# Antibody Fv mutations against a Ruminococcus Smr/MutS family protein

Target, a Smr/MutS family protein from Ruminococcus: MSSGIIEIDLKGMRTEEAKEAIDQQLSRMSGSDYRLRVFHGLDKGINIRDMIYDEYTYGQHPRIIRVEHGWNGGITELVLKDY

Starting Fv, with heavy chain (HC) and light chain (LC) each numbered sequentially: VH: DVQLQESGPSLVKPSQTLSLTCSVTGDSVTRRAWSWIRKFPGNRLEYMGFVNFNGGTFYNPSLKSRISITRDTSKNQYYLDLNSVTTEDTATYYCANTPKGYWGQGTLVTVSA VL: DIVLTQSPATLSVTPGNSVSLSCRASQSVYFPLHWYQQKSHESPRLLIKYASTRMSGIPSRFSGSGSGTDFTLSINSVETEDFGMYFCQQLETLPYTFGGGTKLEIK

The predicted pose of the binder on its target:
């Protein structure tokens, strides 16, 4: 399905591994992909959420225009384009 | 470990340009957004702006177009220029990356005739 | 701009007692709200990031809570080293504004 939303499950990863996984996924995303939805979970996944905000917020990544909350606290969204 | 160190004059005359340097060690000016923040007498903090990984900038509208933030990637430094200063620009100036909690020691700049 | 209102402006406390410091935002911040401690002649020290995440090396007596517009920094059993200024900062919307601060002083 070509929705333009790519999902990635990083639950249980260390923050360093999670960052590498996000960067690899971003490098594979096409120009029609507009959102990377990251499932990191609660509890231990809060470290991944904090890392995403630390590294991808406002002008710290060339392809990410903003980071948003997902539909629950275990999900964080990296926005590449607005439609 | 990341360290930030401000340098520049401690006294600037009104109408001149205040110019400060931030030297960064332990990280690269090309990897993050690097900010200038100032603290006025009376403990009020103002976020002035940043220069990001590719040289793009944000400037607080409160500074009108008086502010410029630039960098030199070969020296791993970034800079603040604040034009047309008045005594109201007297403050302690910090370089910082606030998402990571990195702050310099701060430098007091007094604007006085 | 998002305005952060910190209360009280000054809080006098006897060491050993617990306190809560308030930061109220004029618009929703959700969770990117940081708490800093600043002692005289020092730079700000980040205590709590993202409303509730305590930074490494910060004693467990410090905790943060809240979301949206109402945020709290709690200090259980205040120690003499805790006296100083406390600021909140929102990182939701540029410019990333600060609160006016709360001075924690010995009673």
């Amino acid at each position: 399905m070509s929705s333009g939303i790519i999902e990635i499950d990083l639950k249980g990863m260390r923050t360093e591994e999670a960052k590498e996984a996000i960067d690899q996924q971003l490098s594979r995303m096409s120009g029609s992909d507009y959102r990377l939805r990251v499932f990191h979970g609660l509890d231990k996944g809060i470290n991944i959420r904090d890392m995403i905000y630390d590294e991808y917020t406002y002008g710290q990544h060339p392809r990410i225009i903003r980071v948003e909350h997902g539909w629950n606290g275990g999900i964080t969204e990296l926005v590449l384009k607005d439609y | 470990d990341v360290q930030l160190q401000e340098s520049g004059p401690s006294l600037v005359k009104p109408s001149q340009t205040l110019s400060l340097t931030c030297s960064v060690t332990g990280d690269s000016v090309t990897r993050r957004a690097w900010s200038w923040i100032r603290k006025f007498p009376g403990n009020r903090l103002e976020y002035m702006g940043f220069v990001n990984f590719n040289g793009g900038t944000f400037y607080n509208p409160s500074l009108k177009s008086r502010i410029s933030i630039t960098r030199d990637t070969s020296k791993n430094q970034y800079y603040l220029d604040l034009n047309s200063v008045t005594t109201e620009d007297t403050a302690t100036y910090y370089c910082a990356n606030t998402p990571k909690g990195y702050w310099g020691q701060g430098t007091l700049v007094t604007v006085s005739a | 701009d998002i305005v952060l209102t910190q209360s009280p402006a000054t809080l006098s406390v006897t060491p050993g007692n617990s306190v809560s410091l308030s930061c109220r935002a004029s618009q929703s911040v959700y969770f990117p709200l940081h708490w800093y401690q600043q002692k005289s002649h020092e730079s700000p020290r980040l205590l709590i990031k993202y409303a509730s995440t305590r930074m490494s090396g910060i004693p467990s007596r410090f905790s943060g809570s809240g979301s949206g517009t109402d945020f709290t920094l709690s200090i259980n059993s205040v120690e003499t080293e805790d006296f100083g200024m406390y600021f909140c900062q929102q990182l939701e919307t540029l410019p990333y504004t600060f609160g006016g601060g709360t001075k924690l002083e010995i009673k």

All structures and binding effects described here are computed predictions, not measurements.

## Step 1: HC K100I

Once HC K100I is introduced, the Fv becomes a much tighter binder in the prediction. In CDR-H3, K100 forms a salt bridge with target E55, whereas I100 makes no persistent contact, so the contacts do not explain the gain. One possibility is that lysine pays more in lost hydration than the bridge returns. This variant becomes the current lead.

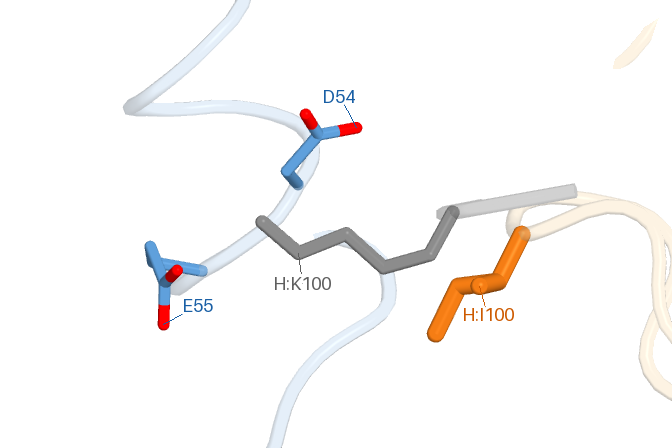
HC K100I near target D54 and E55, with the old side chain gray, the new one orange and target residues blue. In every panel, a dashed line is a polar contact in that particular model; the text goes by what most predictions agree on, which may be fewer bonds.

## Step 2: HC R32G

HC R32G gives a predicted loss in affinity. This CDR-H1 position only grazes the target, at Q60 with arginine and at G59 and Q60 with glycine. Elsewhere, HC P99 shifts from target Y58 to T57, and LC L91 loses its packing and backbone hydrogen bond to Y58, which LC L94 now touches. Glycine may loosen the loop and disturb its neighbors. The lead is unchanged.

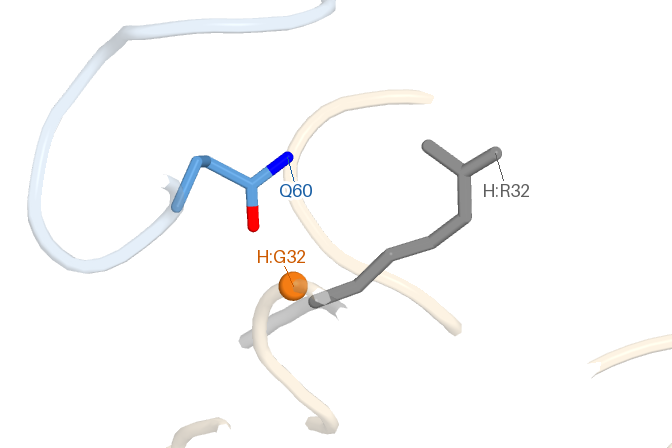
HC R32G and target Q60, with the old binder laid onto the new pose.

## Step 3: LC P32V

LC P32V does essentially nothing to predicted binding. The CDR-L1 proline rests against target Y53, while valine only brushes Y53 and H69. Either small nonpolar residue seems acceptable, and the mutation is not kept.

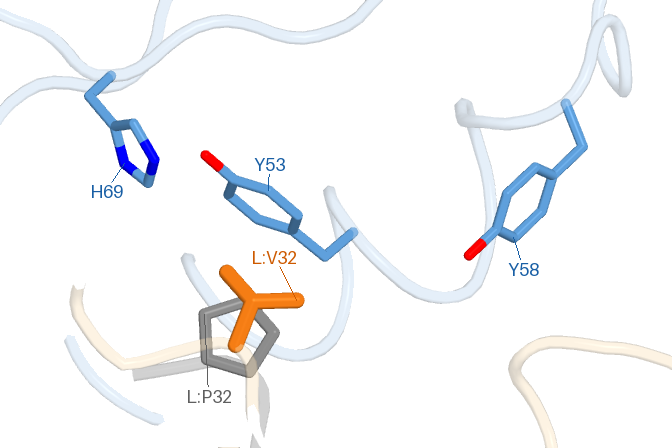
LC P32V with target Y53, Y58 and H69.

## Step 4: HC F50L + P99Q, LC Y30F + P32V

Applied to the current lead, HC F50L + P99Q with LC Y30F + P32V favors binding in the model. HC P99 lies against target Y58; glutamine instead meets T57 and uses its amide to hydrogen-bond to the Y53 backbone. In CDR-H2, L50 lightly touches target Y58, where F50 has no stable contact in the preceding lead. LC positions 30 and 32 keep their packing on target H69 and Y53, respectively.

Nearby, HC A33 settles against target G59, HC F53 forms a backbone-to-backbone hydrogen bond with G59, and HC N97 bonds to Q60, while LC L91 releases Y58. Better engagement of this target loop may underlie the gain, though no single mutation can be credited. All four are carried forward.

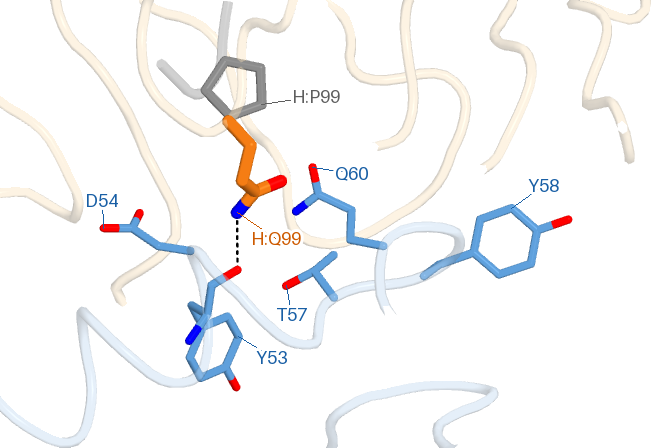
HC P99Q with target Y53, D54, T57, Y58 and Q60.

## Step 5: HC F53Y + I100K, LC F30Y + L94P

Under HC F53Y + I100K with LC F30Y + L94P, predicted affinity goes down. HC Y53 still covers target G59, H61 and P62, but bonds to the P62 backbone in place of G59. HC I100, which in this lead lies against target D54, gives way to a lysine paired with E55. LC Y30 retains target H69, while proline in CDR-L3 gives up the contact of L94 with Y58.

The hydrogen bonds from HC N97 and Q99 also disappear. Step 1 makes the lysine a suspect, but it is not isolated here. The lead stands.

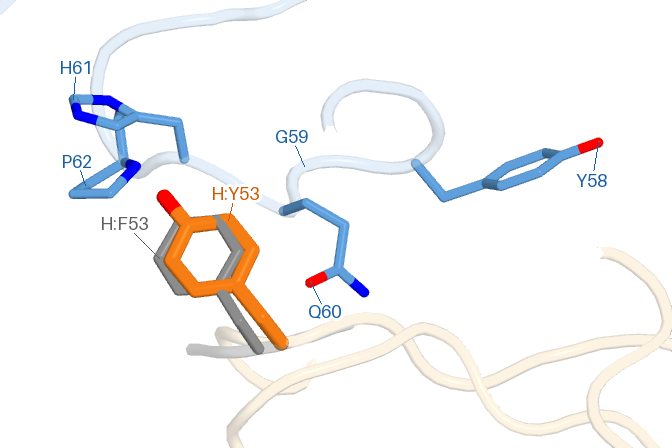
HC F53Y beside target Y58, G59, Q60, H61 and P62.

## Step 6: HC I100K, LC F30Y + K49V + Y96L

With HC I100K and LC F30Y + K49V + Y96L, the Fv is expected to bind less avidly. Valine removes the salt bridge from LC framework residue K49 to target D54, and HC K100 pairs with D54 instead. LC L96 sits against target Y58, which Y96 only skims, and LC Y30 stays on H69. Supplying the positive charge from CDR-H3 may be a poor substitute for the framework lysine. The variant is dropped.

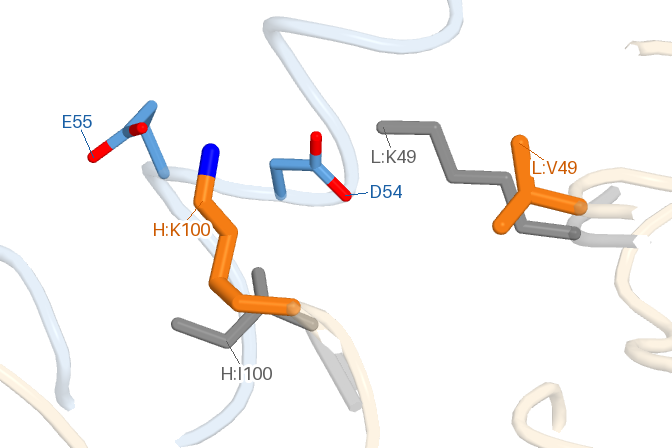
HC I100K and LC K49V with target D54 and E55.

## Step 7: HC A33S

Once HC A33S is introduced, the Fv becomes a weaker binder in the model. The CDR-H1 alanine fits against target G59, whereas serine only grazes Y58, G59 and Q60. A methyl group probably suits this close approach better than a hydroxyl that finds no hydrogen-bond partner on the target. Alanine stays.

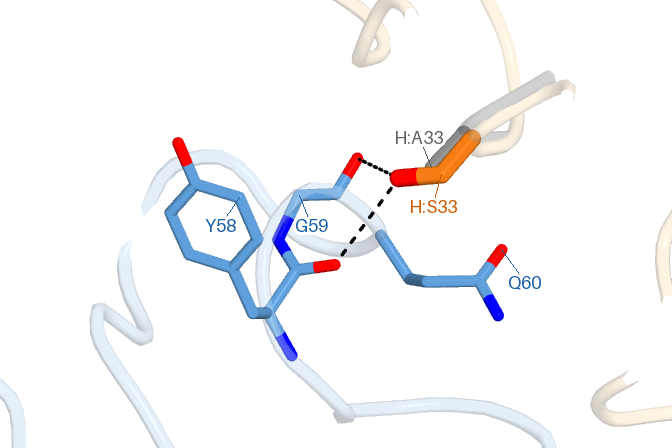
HC A33S with target Y58, G59 and Q60.

## Step 8: HC R31K + L50S + T57G, LC Y50K

HC R31K + L50S + T57G with LC Y50K gives a large predicted loss in affinity. In CDR-L2, Y50 lies across target D50, Y53 and D54 and hydrogen-bonds to D54, including its backbone. Lysine still touches D50 and Y53 but replaces those bonds with a salt bridge.

The smaller HC residues at 50 and 57 lose light contacts with target Y58, HC K31 skims Q60 as arginine does, and HC Q99 loses its backbone bond. Charge pairing may not replace the tyrosine's ring and hydroxyl, although the HC mutations could also contribute. None is kept.

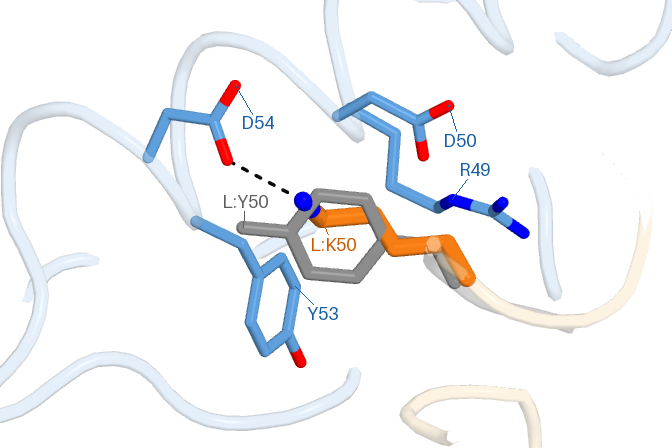
LC Y50K with target R49, D50, Y53 and D54.

## Step 9: HC Q99P + I100K, LC F30Y + V32P

Relative to the current lead, HC Q99P + I100K with LC F30Y + V32P sharply reduces predicted binding. All four restore starting residues. HC P99 returns to target Y58 and cannot donate a hydrogen bond to Y53, while HC K100 leaves D54 for E55. Both LC positions keep their partners. LC L91 regains target Y58, but HC N97 loses Q60. The decline is consistent with step 1 in reverse, and the lead is retained.

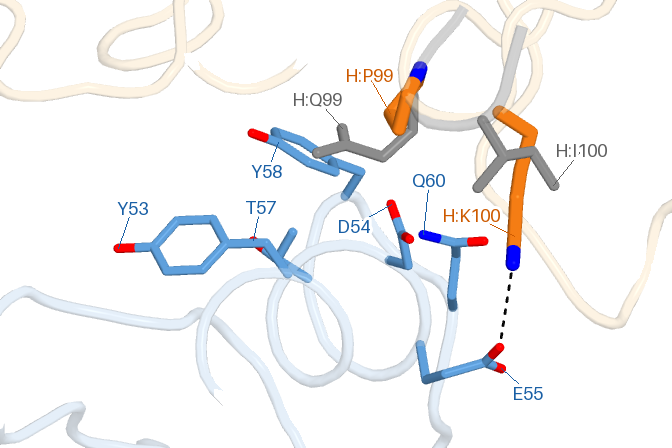
HC Q99P + I100K with target Y53, D54, E55, T57, Y58 and Q60.

## Step 10: LC V29I

Applied to the current lead, LC V29I is binding-neutral in the prediction. Neither residue makes a lasting target contact from this CDR-L1 position, so the extra carbon seemingly has nothing to engage. Valine stays.

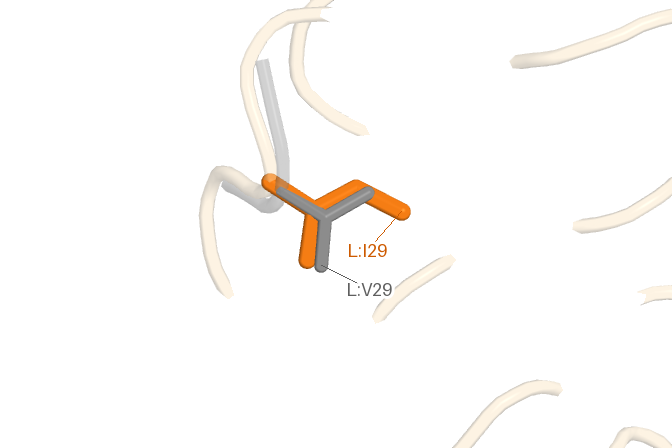
LC V29I, with no target residue close enough to be drawn.

## Step 11: HC R32I + L50G, LC F30L + Y50E

Under HC R32I + L50G with LC F30L + Y50E, predicted affinity falls steeply. The complex cannot be modelled reliably, so the new contacts are unknown. Glutamate would put negative charge beside target D50 and D54, making repulsion plausible. The variant also removes the LC ring on target H69 and alters the light contacts of HC R32 and L50. It is discarded.

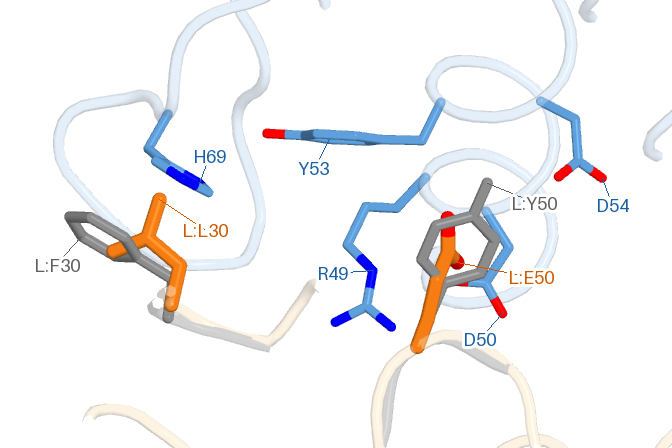
LC Y50E + F30L laid onto the earlier design's pose, with target R49, D50, Y53, D54 and H69.

## Step 12: HC F53Y + Q99P, LC V29I + F30Y

With HC F53Y + Q99P and LC V29I + F30Y, the Fv is expected to bind much as before. HC Y53 and LC Y30 preserve the phenylalanines' contacts, and LC I29 stays clear of the target. HC P99 touches target D54 and T57 without the bond to Y53, so that bond appears dispensable here. Because Q99P and F30Y are tolerated in this set, and LC position 32 matters little in step 3, I100K is the likeliest cause of the loss in step 9. The lead is unchanged.

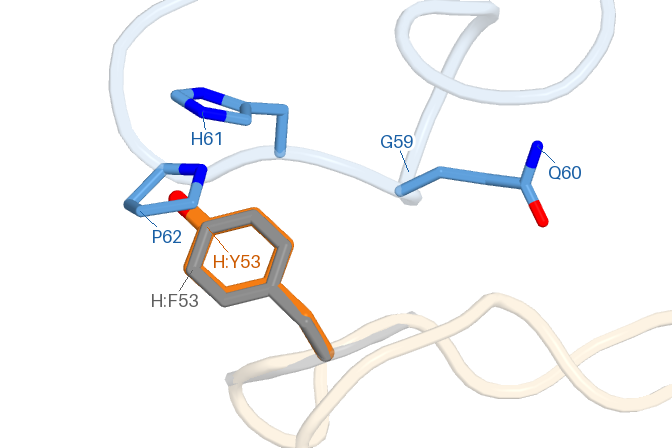
HC F53Y with target G59, Q60, H61 and P62.

## Step 13: HC A33L + F53L, LC F31L + K49P

Once HC A33L + F53L and LC F31L + K49P are introduced, the Fv becomes a far weaker predicted binder, with no dependable binding geometry. HC L33 may crowd target G59. The other leucines remove the HC ring on target G59, H61 and P62 and the LC ring on R49, Y53 and H69. Proline cannot salt-bridge to target D54 and may distort the framework. These effects cannot be separated, and the variant is dropped.

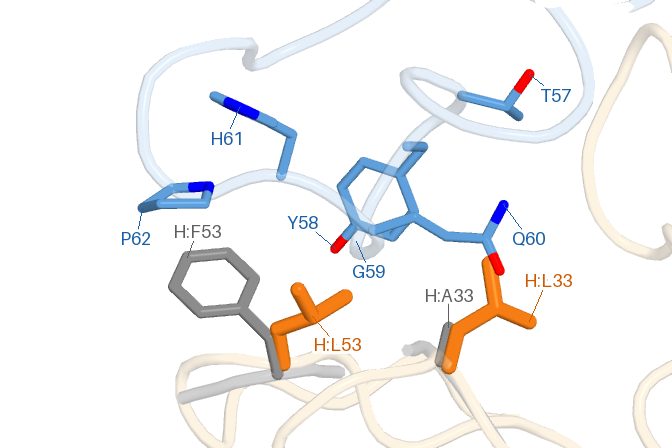
HC F53L + A33L laid onto the earlier design's pose, with target T57 through P62.

## Step 14: HC F53Y

HC F53Y alone gives no appreciable change in predicted affinity. Both CDR-H2 residues cover target G59, H61 and P62 and keep the backbone bond to G59. The shared ring appears sufficient, which also argues against this mutation causing the loss in step 5. Phenylalanine stays.

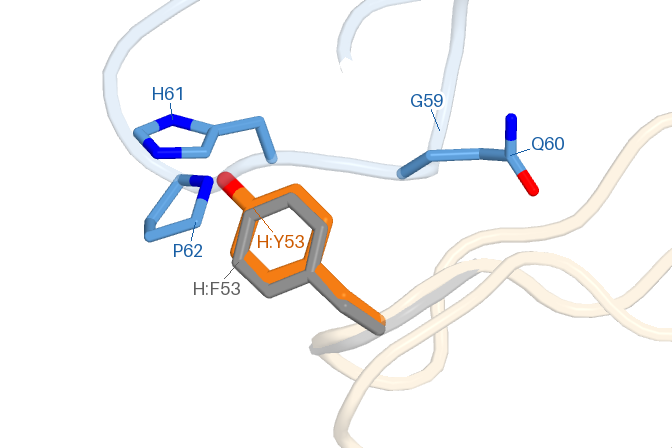
HC F53Y against target G59, Q60, H61 and P62.

## Step 15: HC N52T

HC N52T improves predicted binding over the current lead. Asparagine in CDR-H2 touches target G59, while threonine contacts both G59 and Y58. HC Q99 also gains packing against target Y53. The branched, methyl-bearing side chain probably fits beside Y58 better than the more polar amide. This variant becomes the current lead.

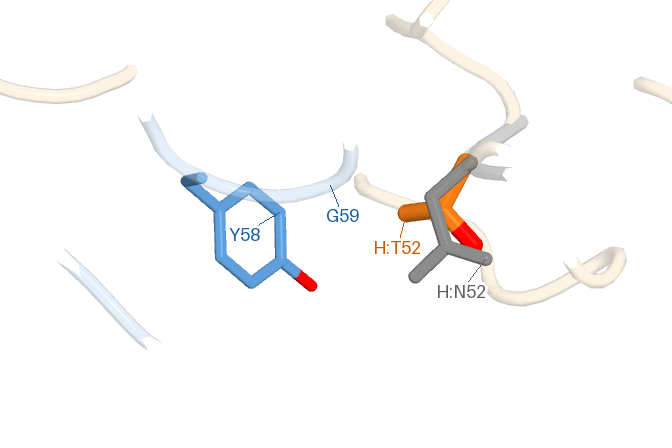
HC N52T with target Y58 and G59.

## Step 16: HC L50W + F53I + Q99Y, LC K49Y

Applied to the current lead, HC L50W + F53I + Q99Y with LC K49Y strongly disfavors binding in the model, and no trustworthy pose emerges. The large rings at HC 50 and 99 may crowd target Y58 and T57. Isoleucine removes the flat surface over target H61 and P62, and LC Y49 lacks the charge that pairs with D54. Any of these could contribute, and none is kept.

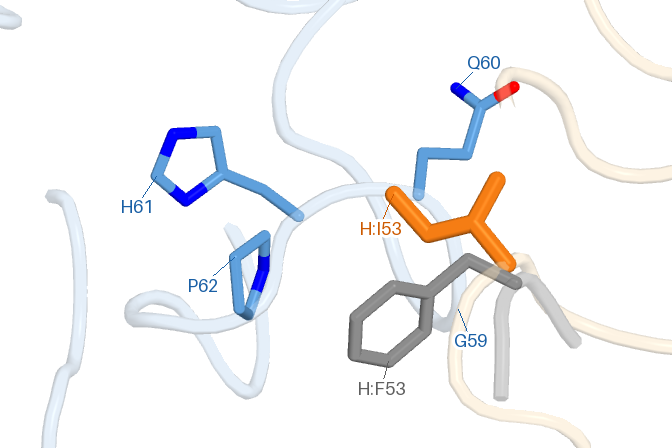
HC F53I laid onto the earlier design's pose, with target G59, Q60, H61 and P62.

## The resulting design

The best design is the step 15 lead, carrying HC F50L + N52T + P99Q + K100I and LC Y30F + P32V. Its interface is confidently modelled, and it is predicted to bind far better than the starting Fv.

Final sequence: VH: DVQLQESGPSLVKPSQTLSLTCSVTGDSVTRRAWSWIRKFPGNRLEYMGLVTFNGGTFYNPSLKSRISITRDTSKNQYYLDLNSVTTEDTATYYCANTQIGYWGQGTLVTVSA VL: DIVLTQSPATLSVTPGNSVSLSCRASQSVFFVLHWYQQKSHESPRLLIKYASTRMSGIPSRFSGSGSGTDFTLSINSVETEDFGMYFCQQLETLPYTFGGGTKLEIK

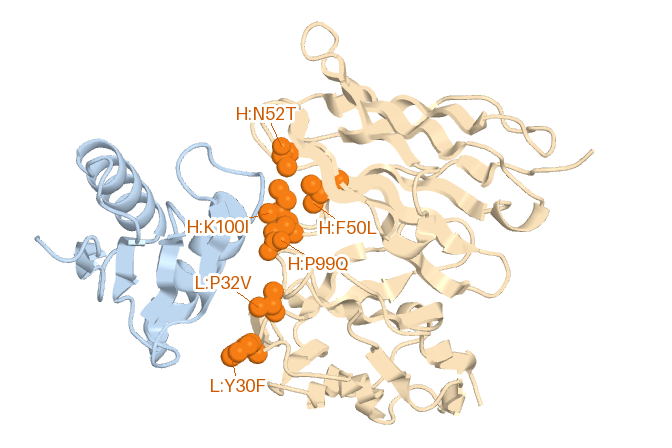
The whole final complex, with the target pale blue, the binder pale orange and side chains that differ from the start as orange spheres.

## What the predictions favor

Along the target helix bearing D50, Y53 and D54, the predictions favor aromatic packing with well-placed polar partners: LC F31 on R49 and Y53, LC Y50 across the helix, LC T53 bonded to D50, and LC K49 paired with D54. Support for these comes from modelled contacts and combined mutations. At HC 100, isoleucine is clearly preferred to lysine, despite the acidic surroundings. Target H69 accepts phenylalanine or tyrosine at LC 30.

On the target loop from T57 to P62, the predictions favor compact side chains around Y58 and G59, notably HC A33 and T52, with leucines at HC 50 and LC 94 also touching Y58. Either phenylalanine or tyrosine serves at HC 53. HC N97 and Q99 supply hydrogen bonds, though that of Q99 appears optional.

The mutations to avoid on single-change evidence are lysine at HC 100, serine at HC 33 and glycine at HC 32. More tentatively, the predictions argue against charge at LC 50, loss of LC K49, removal of the contacting aromatic rings, and added bulk near target Y58 and G59.